# Tuning a minibinder against a recombinase zinc beta ribbon domain-containing protein

The starting design is a 70-residue minibinder whose three helices lie against a mostly helical face of a recombinase zinc beta ribbon domain-containing protein from Clostridiales bacterium UBA8960.

Target, possibly one domain of the protein: MIWRCQHKYDNGEPCKTPHVTEDQIKAAFVEEMNRVITNKDQVLDDIKILIASLTDTRELEEKEASSGKELEIVSESMRKLLDDYARALIDQGEYDDQYAARLAQSRAIEKRIAVISEQREQCKARKRELDAFYKMLKATGPIVEFDEELWNVAVKSLNVSQEHHMMVCLHF

Starting binder: NRKKKESQVLIFLQMLIELAELAISQGKEEEVKSLLKKKRKKDDDDDDDESFLYFLFKFMERFFNEEEEQ

Structure prediction before any mutation:
Amino acid sequence: MIWRCQHKYDNGEPCKTPHVTEDQIKAAFVEEMNRVITNKDQVLDDIKILIASLTDTRELEEKEASSGKELEIVSESMRKLLDDYARALIDQGEYDDQYAARLAQSRAIEKRIAVISEQREQCKARKRELDAFYKMLKATGPIVEFDEELWNVAVKSLNVSQEHHMMVCLHF
Amino acid sequence: NRKKKESQVLIFLQMLIELAELAISQGKEEEVKSLLKKKRKKDDDDDDDESFLYFLFKFMERFFNEEEEQ
């Protein structure tokens, strides 16, 4: 879609941006992609840093370990309740009530751990995918040319804000 | 040969989209942009230009943020 300034009023739509055609956007993107491809080592260094930063699981690992310790404490408390009941130190009503409370607490902690573990595994899976892409790009020779047909393929991978006078359909 | 070039470009773009998506979902957009800017700061008097990664990340950031605002 081509964005044109058709409004006299600046409040609804911006008139301060230049009129940009799809061909001009295509040409600019093709030029930038070719620069990236020819300067691959610098791009790969930046990507490696980003992968490490964005797939860091340390906080999730800490939360999982902390929740595991909390679960261990509750489990030990339940074992003590069983022992106290077996020694006739508490009656069945006291046991039933306290055991139900601890069981509910234990189940809530287990659910929380499962959520954290799933998030951590998803982050690890994303890291493996990104590392594989990184290795592929590192192993390939320079791609010397980016052309119009590659633009058509890439357009389906990008969606651009209409505020920048560009419209791209993303299909993933 | 041509299909090999297409595959390399698609892999590269997919990786950049995933990195942008991760940064946005973690609320780290400004950290990533600042990191990429700092790597351009000092080297060979060529301190004028933003890297292509920085440009592409800003480009995709606007795309993803517009989607969330709707």

Helix 1 supplies most of the interface. Its Phe12, Met15 and Leu19 follow a hydrophobic strip that includes target Met33, Ile47, Leu50, Leu54 and Leu137, while Arg2 and Glu21 form salt bridges with target Glu149 and Arg126. Helix 2, the following loop and helix 3 add smaller patches.

All structures and effects here are predictions, with no binding measurements behind them. Each step mutates the parent, meaning the best design so far.

## Step 1

Q: What do R2S, Q8P and L22M do in helix 1?

A: Predicted affinity is about the same, and the parent stays. Ser2 gives up the salt bridge to target Glu149, while Pro8 and Met22 keep their predecessors' partners. That bridge seems dispensable here.

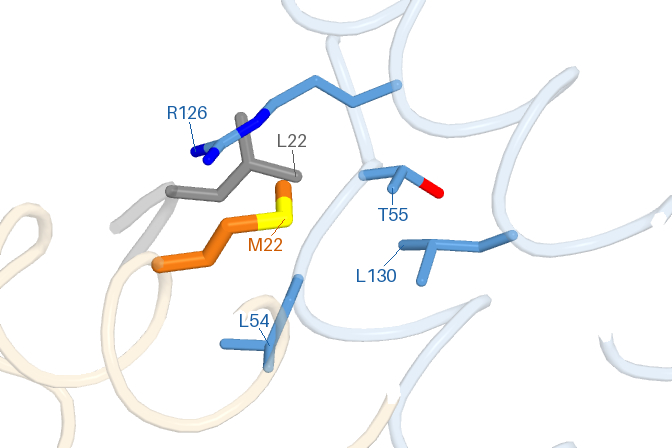
L22M beside target Leu54, Thr55, Arg126 and Leu130, with the old side chain gray, the new one orange and the target blue. Here and below, any dashes link polar atoms that lie close in one sampled model; the text counts only contacts that most of the models share.

## Step 2

Q: How do L19M, V32A and E66Y, one in each helix, fare?

A: They are expected to reduce affinity. Leu19 and Val32 both cover target Leu50 in the parent, so that patch may suffer, but the variant cannot be placed reliably.

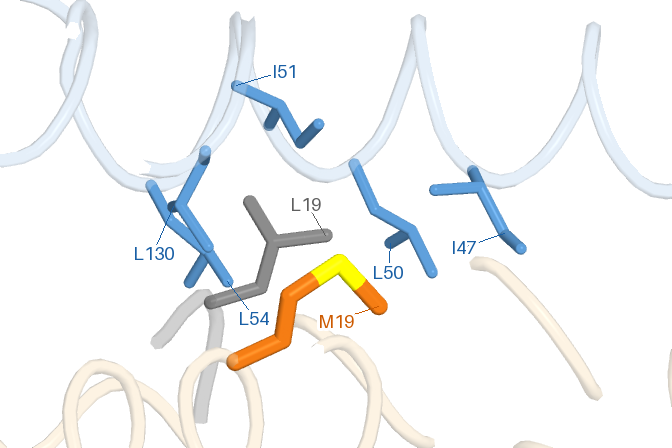
L19M among target Ile47, Leu50, Ile51, Leu54 and Leu130.

## Step 3

Q: Suppose helix 1 takes V9A and L19F?

A: Expected affinity falls, and the binding position becomes uncertain. Alanine may be too short to replace Val9 against target Phe146 and Leu150, or phenylalanine may fit Leu19's site poorly.

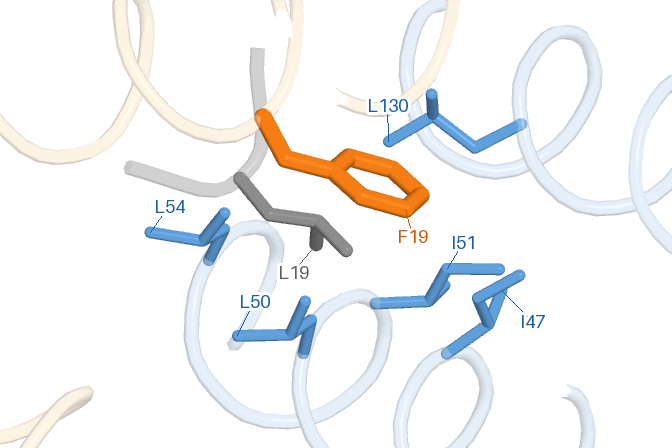
L19F near target Leu50, Ile51, Leu54 and Leu130.

## Step 4

Q: What about R40F in the loop with E61R in helix 3?

A: The pair is expected to enhance affinity and is carried forward. Arg40 has no lasting partner, whereas Phe40 rests against target Gln42 and Asp46. The binder shifts, bringing Phe12 to target Ile143 and Leu13 to target Phe29. Added packing may explain the gain, though Arg61, still without steady contact, could help indirectly.

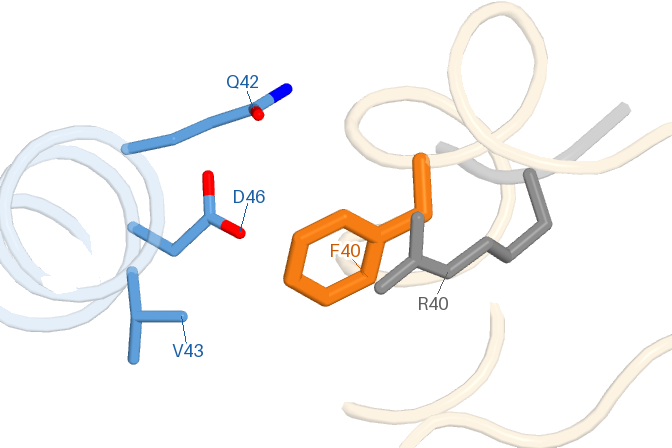
R40F near target Gln42, Val43 and Asp46, with the old binder overlaid on the new pose.

## Step 5

Q: What follows from L16V in helix 1 plus D43Y and D44W in the loop?

A: A large reduction in affinity is expected, with no dependable pose. Valine may miss target Ile47, which Leu16 reaches. Neither aspartate holds the target, and their aromatic replacements might disturb the loop.

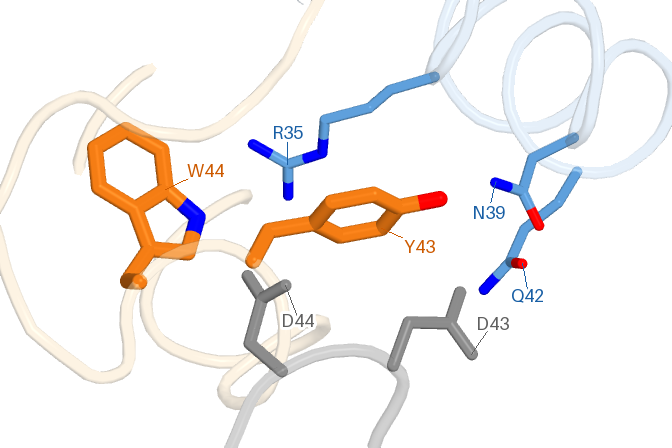
D43Y and D44W overlaid on the parent's pose, near target Arg35, Asn39 and Gln42.

## Step 6

Q: How does helix 3 respond to F52A, F63V and E67K?

A: These mutations are expected to enhance affinity, giving a new parent. Ala52 leaves target Phe29, Met33 and Val36, keeping Glu32 and adding Arg35. Val63 and Lys67 only graze target Gln162. Losing bulk may let the binder settle differently: Glu6, Leu10 and Val32 gain target Val153, Ser157 and Leu54, respectively.

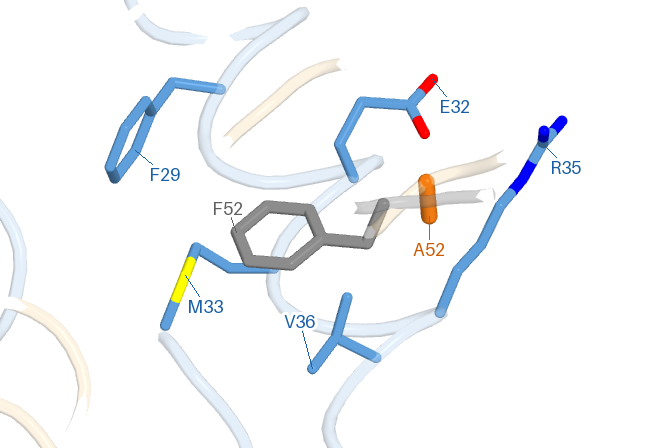
F52A beside target Phe29, Glu32, Met33, Arg35 and Val36.

## Step 7

Q: Where do E6L, F40H and L56G lead?

A: They are expected to reduce affinity sharply. Leu6 and His40 still touch the target, but Gly56 loses the leucine's hold on target Phe29, Glu32, Met33 and Val36. Glycine also tends to destabilize helices, making it the likeliest cause.

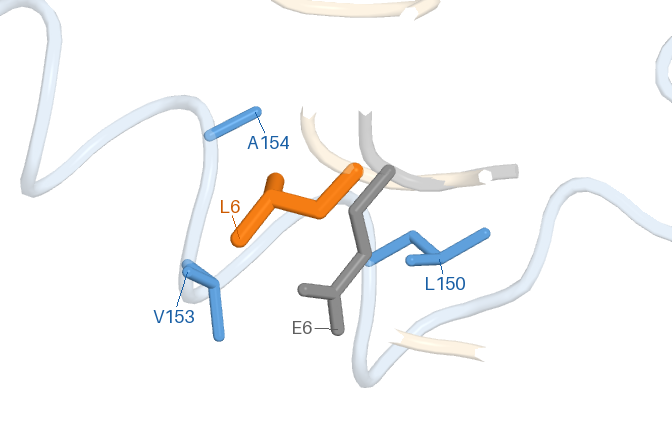
E6L near target Leu150, Val153 and Ala154.

## Step 8

Q: What of the conservative set L10I, R62K and V63L?

A: Affinity is expected to hold roughly level, so the parent remains. Ile10 keeps target Ser157 but loses Val153, position 62 trades target Cys169 for Phe172, and Leu63 brushes target Val168.

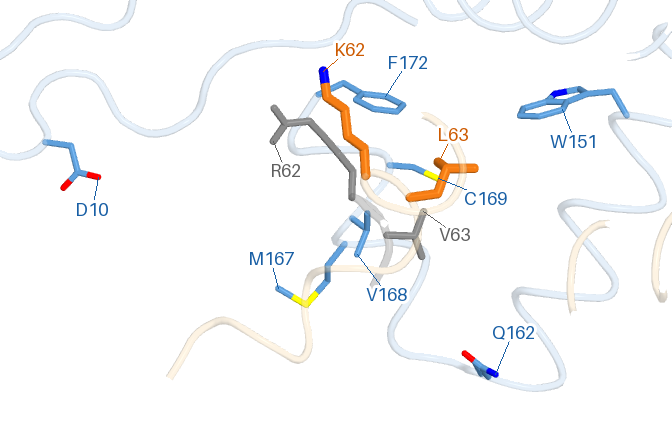
R62K and V63L near target Gln162, Val168, Cys169 and Phe172.

## Step 9

Q: What happens with R2D, L19H and K39D?

A: Predicted affinity drops steeply, and no trustworthy pose emerges. In the parent, Arg2 pairs with target Asp147 and Glu149, and Lys39 lies against target Asp46, so aspartates probably meet repulsion. Histidine also brings polarity to Leu19's hydrophobic site.

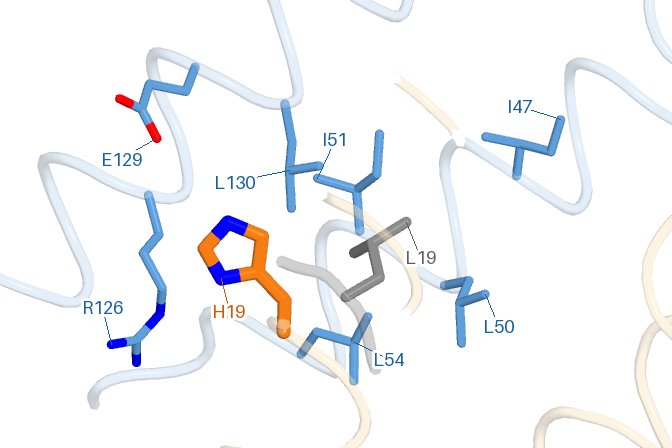
L19H among target Leu50, Leu54, Arg126, Glu129 and Leu130.

## Step 10

Q: And L19M combined with K39Q and L56I?

A: This set is expected to reduce affinity. Met19 keeps the leucine's partners and adds target Ile47, Gln39 stays on target Asp46, and Ile56 loses target Val36. As the binder shifts, Gln26 loses its packing on target Leu54. Shape may matter as much as hydrophobicity.

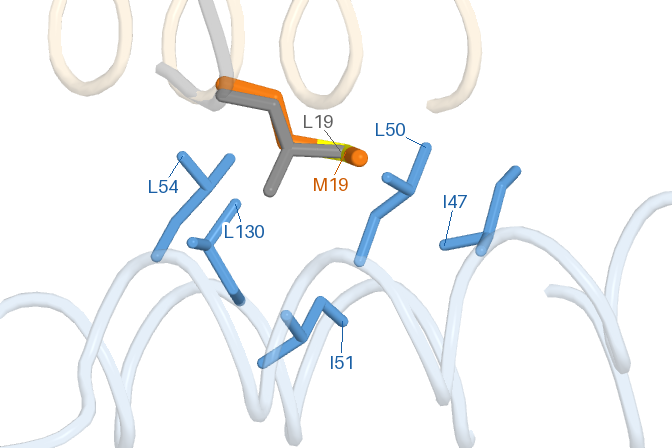
L19M beside target Ile47, Leu50, Ile51, Leu54 and Leu130.

## Step 11

Q: What do A52Q, L53A and F59Y bring to helix 3?

A: Reduced affinity is expected. Gln52 lies against target Arg35 and Val36, while Ala53 scarcely reaches Leu53's partner, target Val43. Tyr59 keeps target Phe29 but exchanges Val168 and Leu170 for Ile25, perhaps because its hydroxyl suits that nonpolar patch poorly.

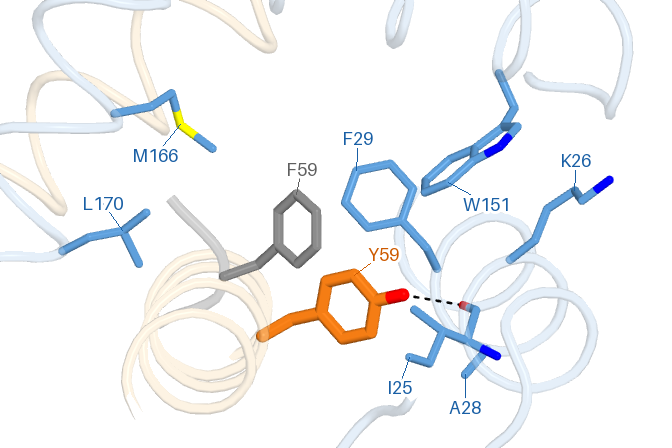
F59Y near target Ile25, Phe29, Trp151, Met166 and Leu170.

## Step 12

Q: How do E18K, K39Y and R62P compare with the parent?

A: Little change in affinity is expected, and they are not kept. Lys18 turns a like-charge pairing with target Glu129 into a salt bridge, and Tyr39 hydrogen-bonds to target Asp46 and the Gln42 backbone. Losses may offset these gains: Pro62 leaves target Cys169, and Phe12 leaves target Met33.

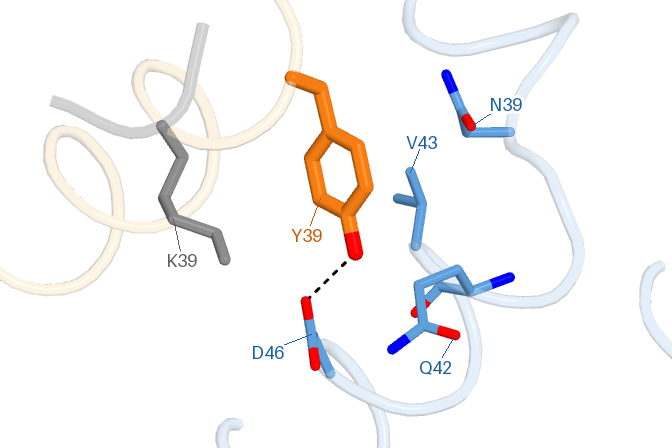
K39Y near target Asn39, Gln42, Val43 and Asp46, with the old binder overlaid on the new pose.

## Step 13

Q: What do V9A and L19F do on the current parent?

A: Again they are expected to reduce affinity. Ala9 only skims Val9's partner, target Phe146, and Phe19 gains target Ile47 but loses Leu130. The binder shifts and Arg2 loses its bridge to target Glu149, suggesting that helix 1 sits less well.

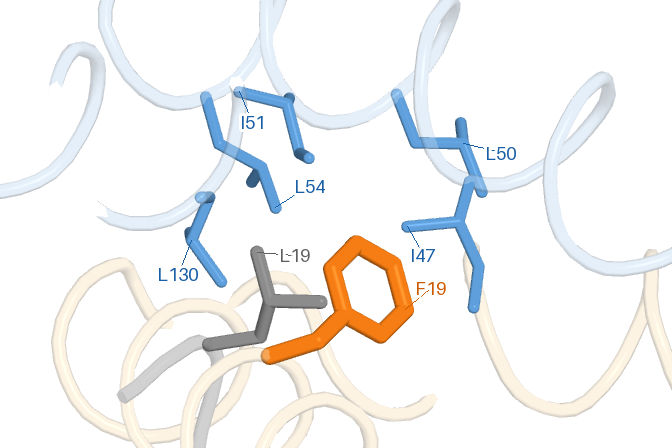
L19F among target Ile47, Leu50, Ile51, Leu54 and Leu130.

## Step 14

Q: Suppose helix 3 takes L53F, F55V and R62Y?

A: Modelled affinity declines. Position 53 moves from target Val43 to Leu50, Val55 loses target Ala28, and position 62 moves from target Cys169 to Trp3. The new rings find partners, but possibly at the expense of the overall fit.

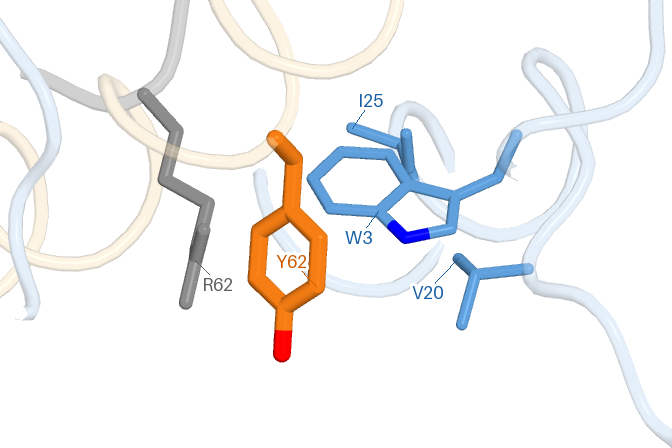
R62Y near target Trp3, Val20 and Ile25, with the old binder overlaid on the new pose.

## Step 15

Q: What comes of L10E, F12T and E66K?

A: They are expected to reduce affinity greatly, and the pose is unresolved. Threonine probably cannot fill Phe12's site among target Met33, Val36, Val43, Ile47 and Leu137. Glu10 also puts a charge where leucine meets target Val153.

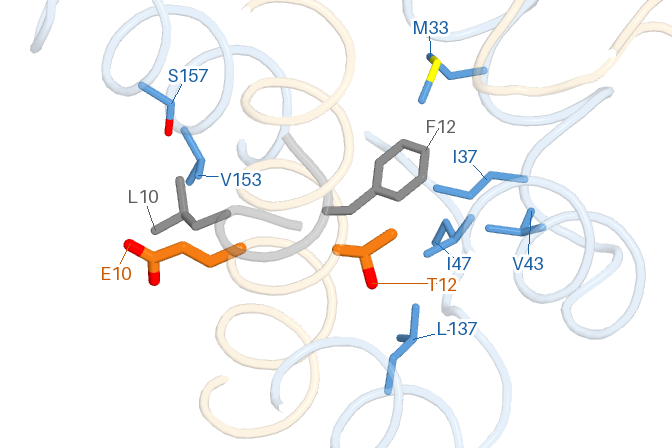
F12T and L10E near target Met33, Ile47, Leu137, Val153 and Ser157.

## Step 16

Q: How about F12N, L19Y and L53W?

A: Expected affinity is far lower, with no reliable placement. Asparagine removes Phe12's nonpolar ring, while tyrosine and tryptophan may crowd the sites the leucines occupy by target Leu50 and Val43.

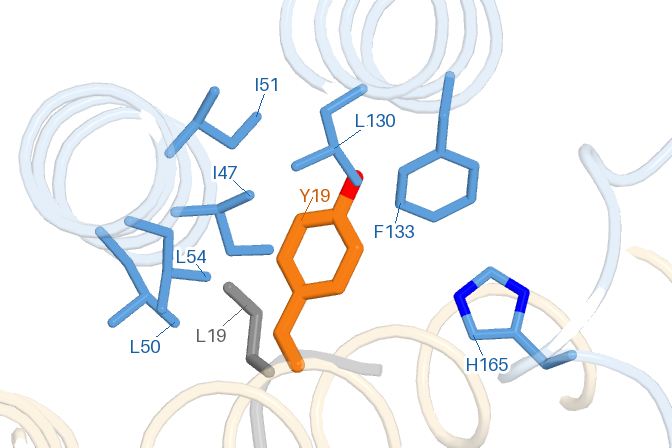
L19Y among target Ile47, Leu50, Leu54, Leu130 and Phe133.

## Step 17

Q: What is the effect of E6Q, L19M and A23G in helix 1?

A: A large loss of affinity is predicted. Gln6 loses target Val153, Met19 loses target Leu50 and Ile51, and Gly23 retains only a faint touch on target Leu54. Thinner packing and a more flexible helix are plausible reasons.

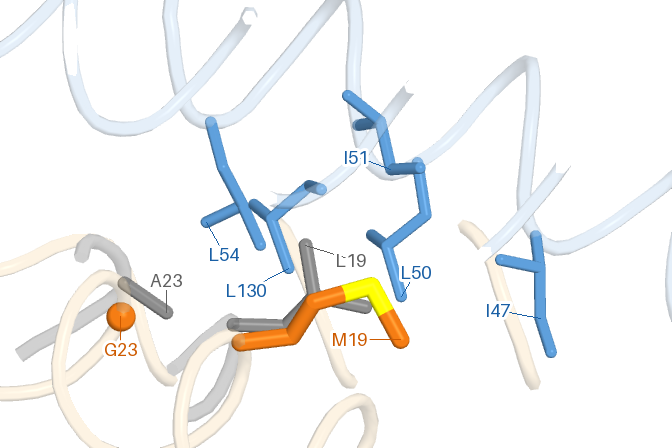
L19M and A23G beside target Ile47, Leu50, Ile51 and Leu54.

## Step 18

Q: Where do F40H and D43N in the loop, with K67R in helix 3, lead?

A: They are expected to enhance affinity and are kept. Their own contacts do not explain why: His40 and Asn43 have no steady partner, and Arg67 just brushes target Leu158. The benefit may be indirect, as Leu36 gains target Asp46 and Val63 gains target Val160.

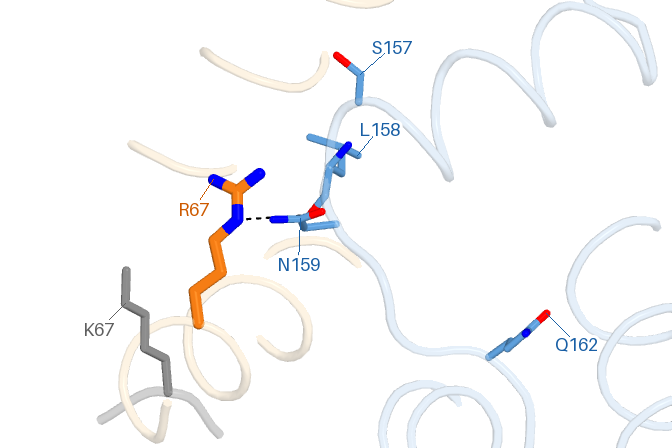
K67R near target Ser157, Leu158, Asn159 and Gln162.

## What this target wants

The best design comes from step 18: NRKKKESQVLIFLQMLIELAELAISQGKEEEVKSLLKKKHKKNDDDDDDESALYFLFKFMRRVFNEREEQ

It differs from the start by R40H, D43N, F52A, E61R, F63V and E67R. Together these are expected to enhance affinity greatly, though the modelled interface is only moderately certain.

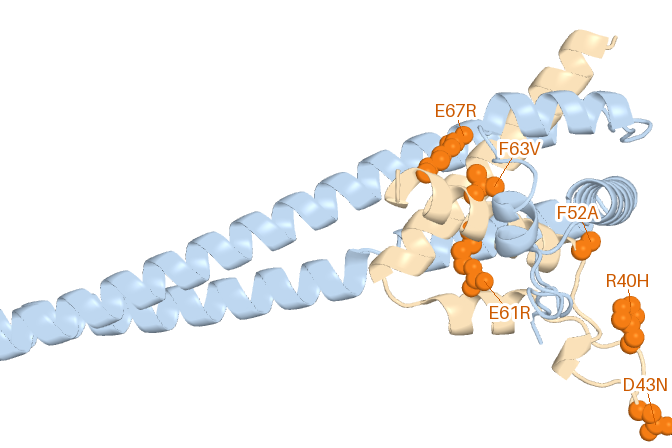
The final complex, with the target pale blue, the binder pale orange and side chains changed from the start as orange spheres.

The predictions favor a hydrophobic face on helix 1, with Phe12 against target Met33, Ile47 and Leu137, and Leu19 against target Leu50, Ile51, Leu54 and Leu130. Met15, never mutated, lies between them. Every set that replaces Phe12 or Leu19 lowers predicted affinity, although no mutation is tested alone.

On helix 3, they favor Leu56 and Phe59 around target Phe29, Leu53 on target Val43, and a small residue at position 52. The improvements all come from mutations in the loop and helix 3, apparently by adjusting how the binder sits.

The predictions argue against polar residues at binder positions 12 and 19, methionine or rings at 19, glycine at helical contact sites, and acidic side chains facing target Asp46, Asp147 or Glu149.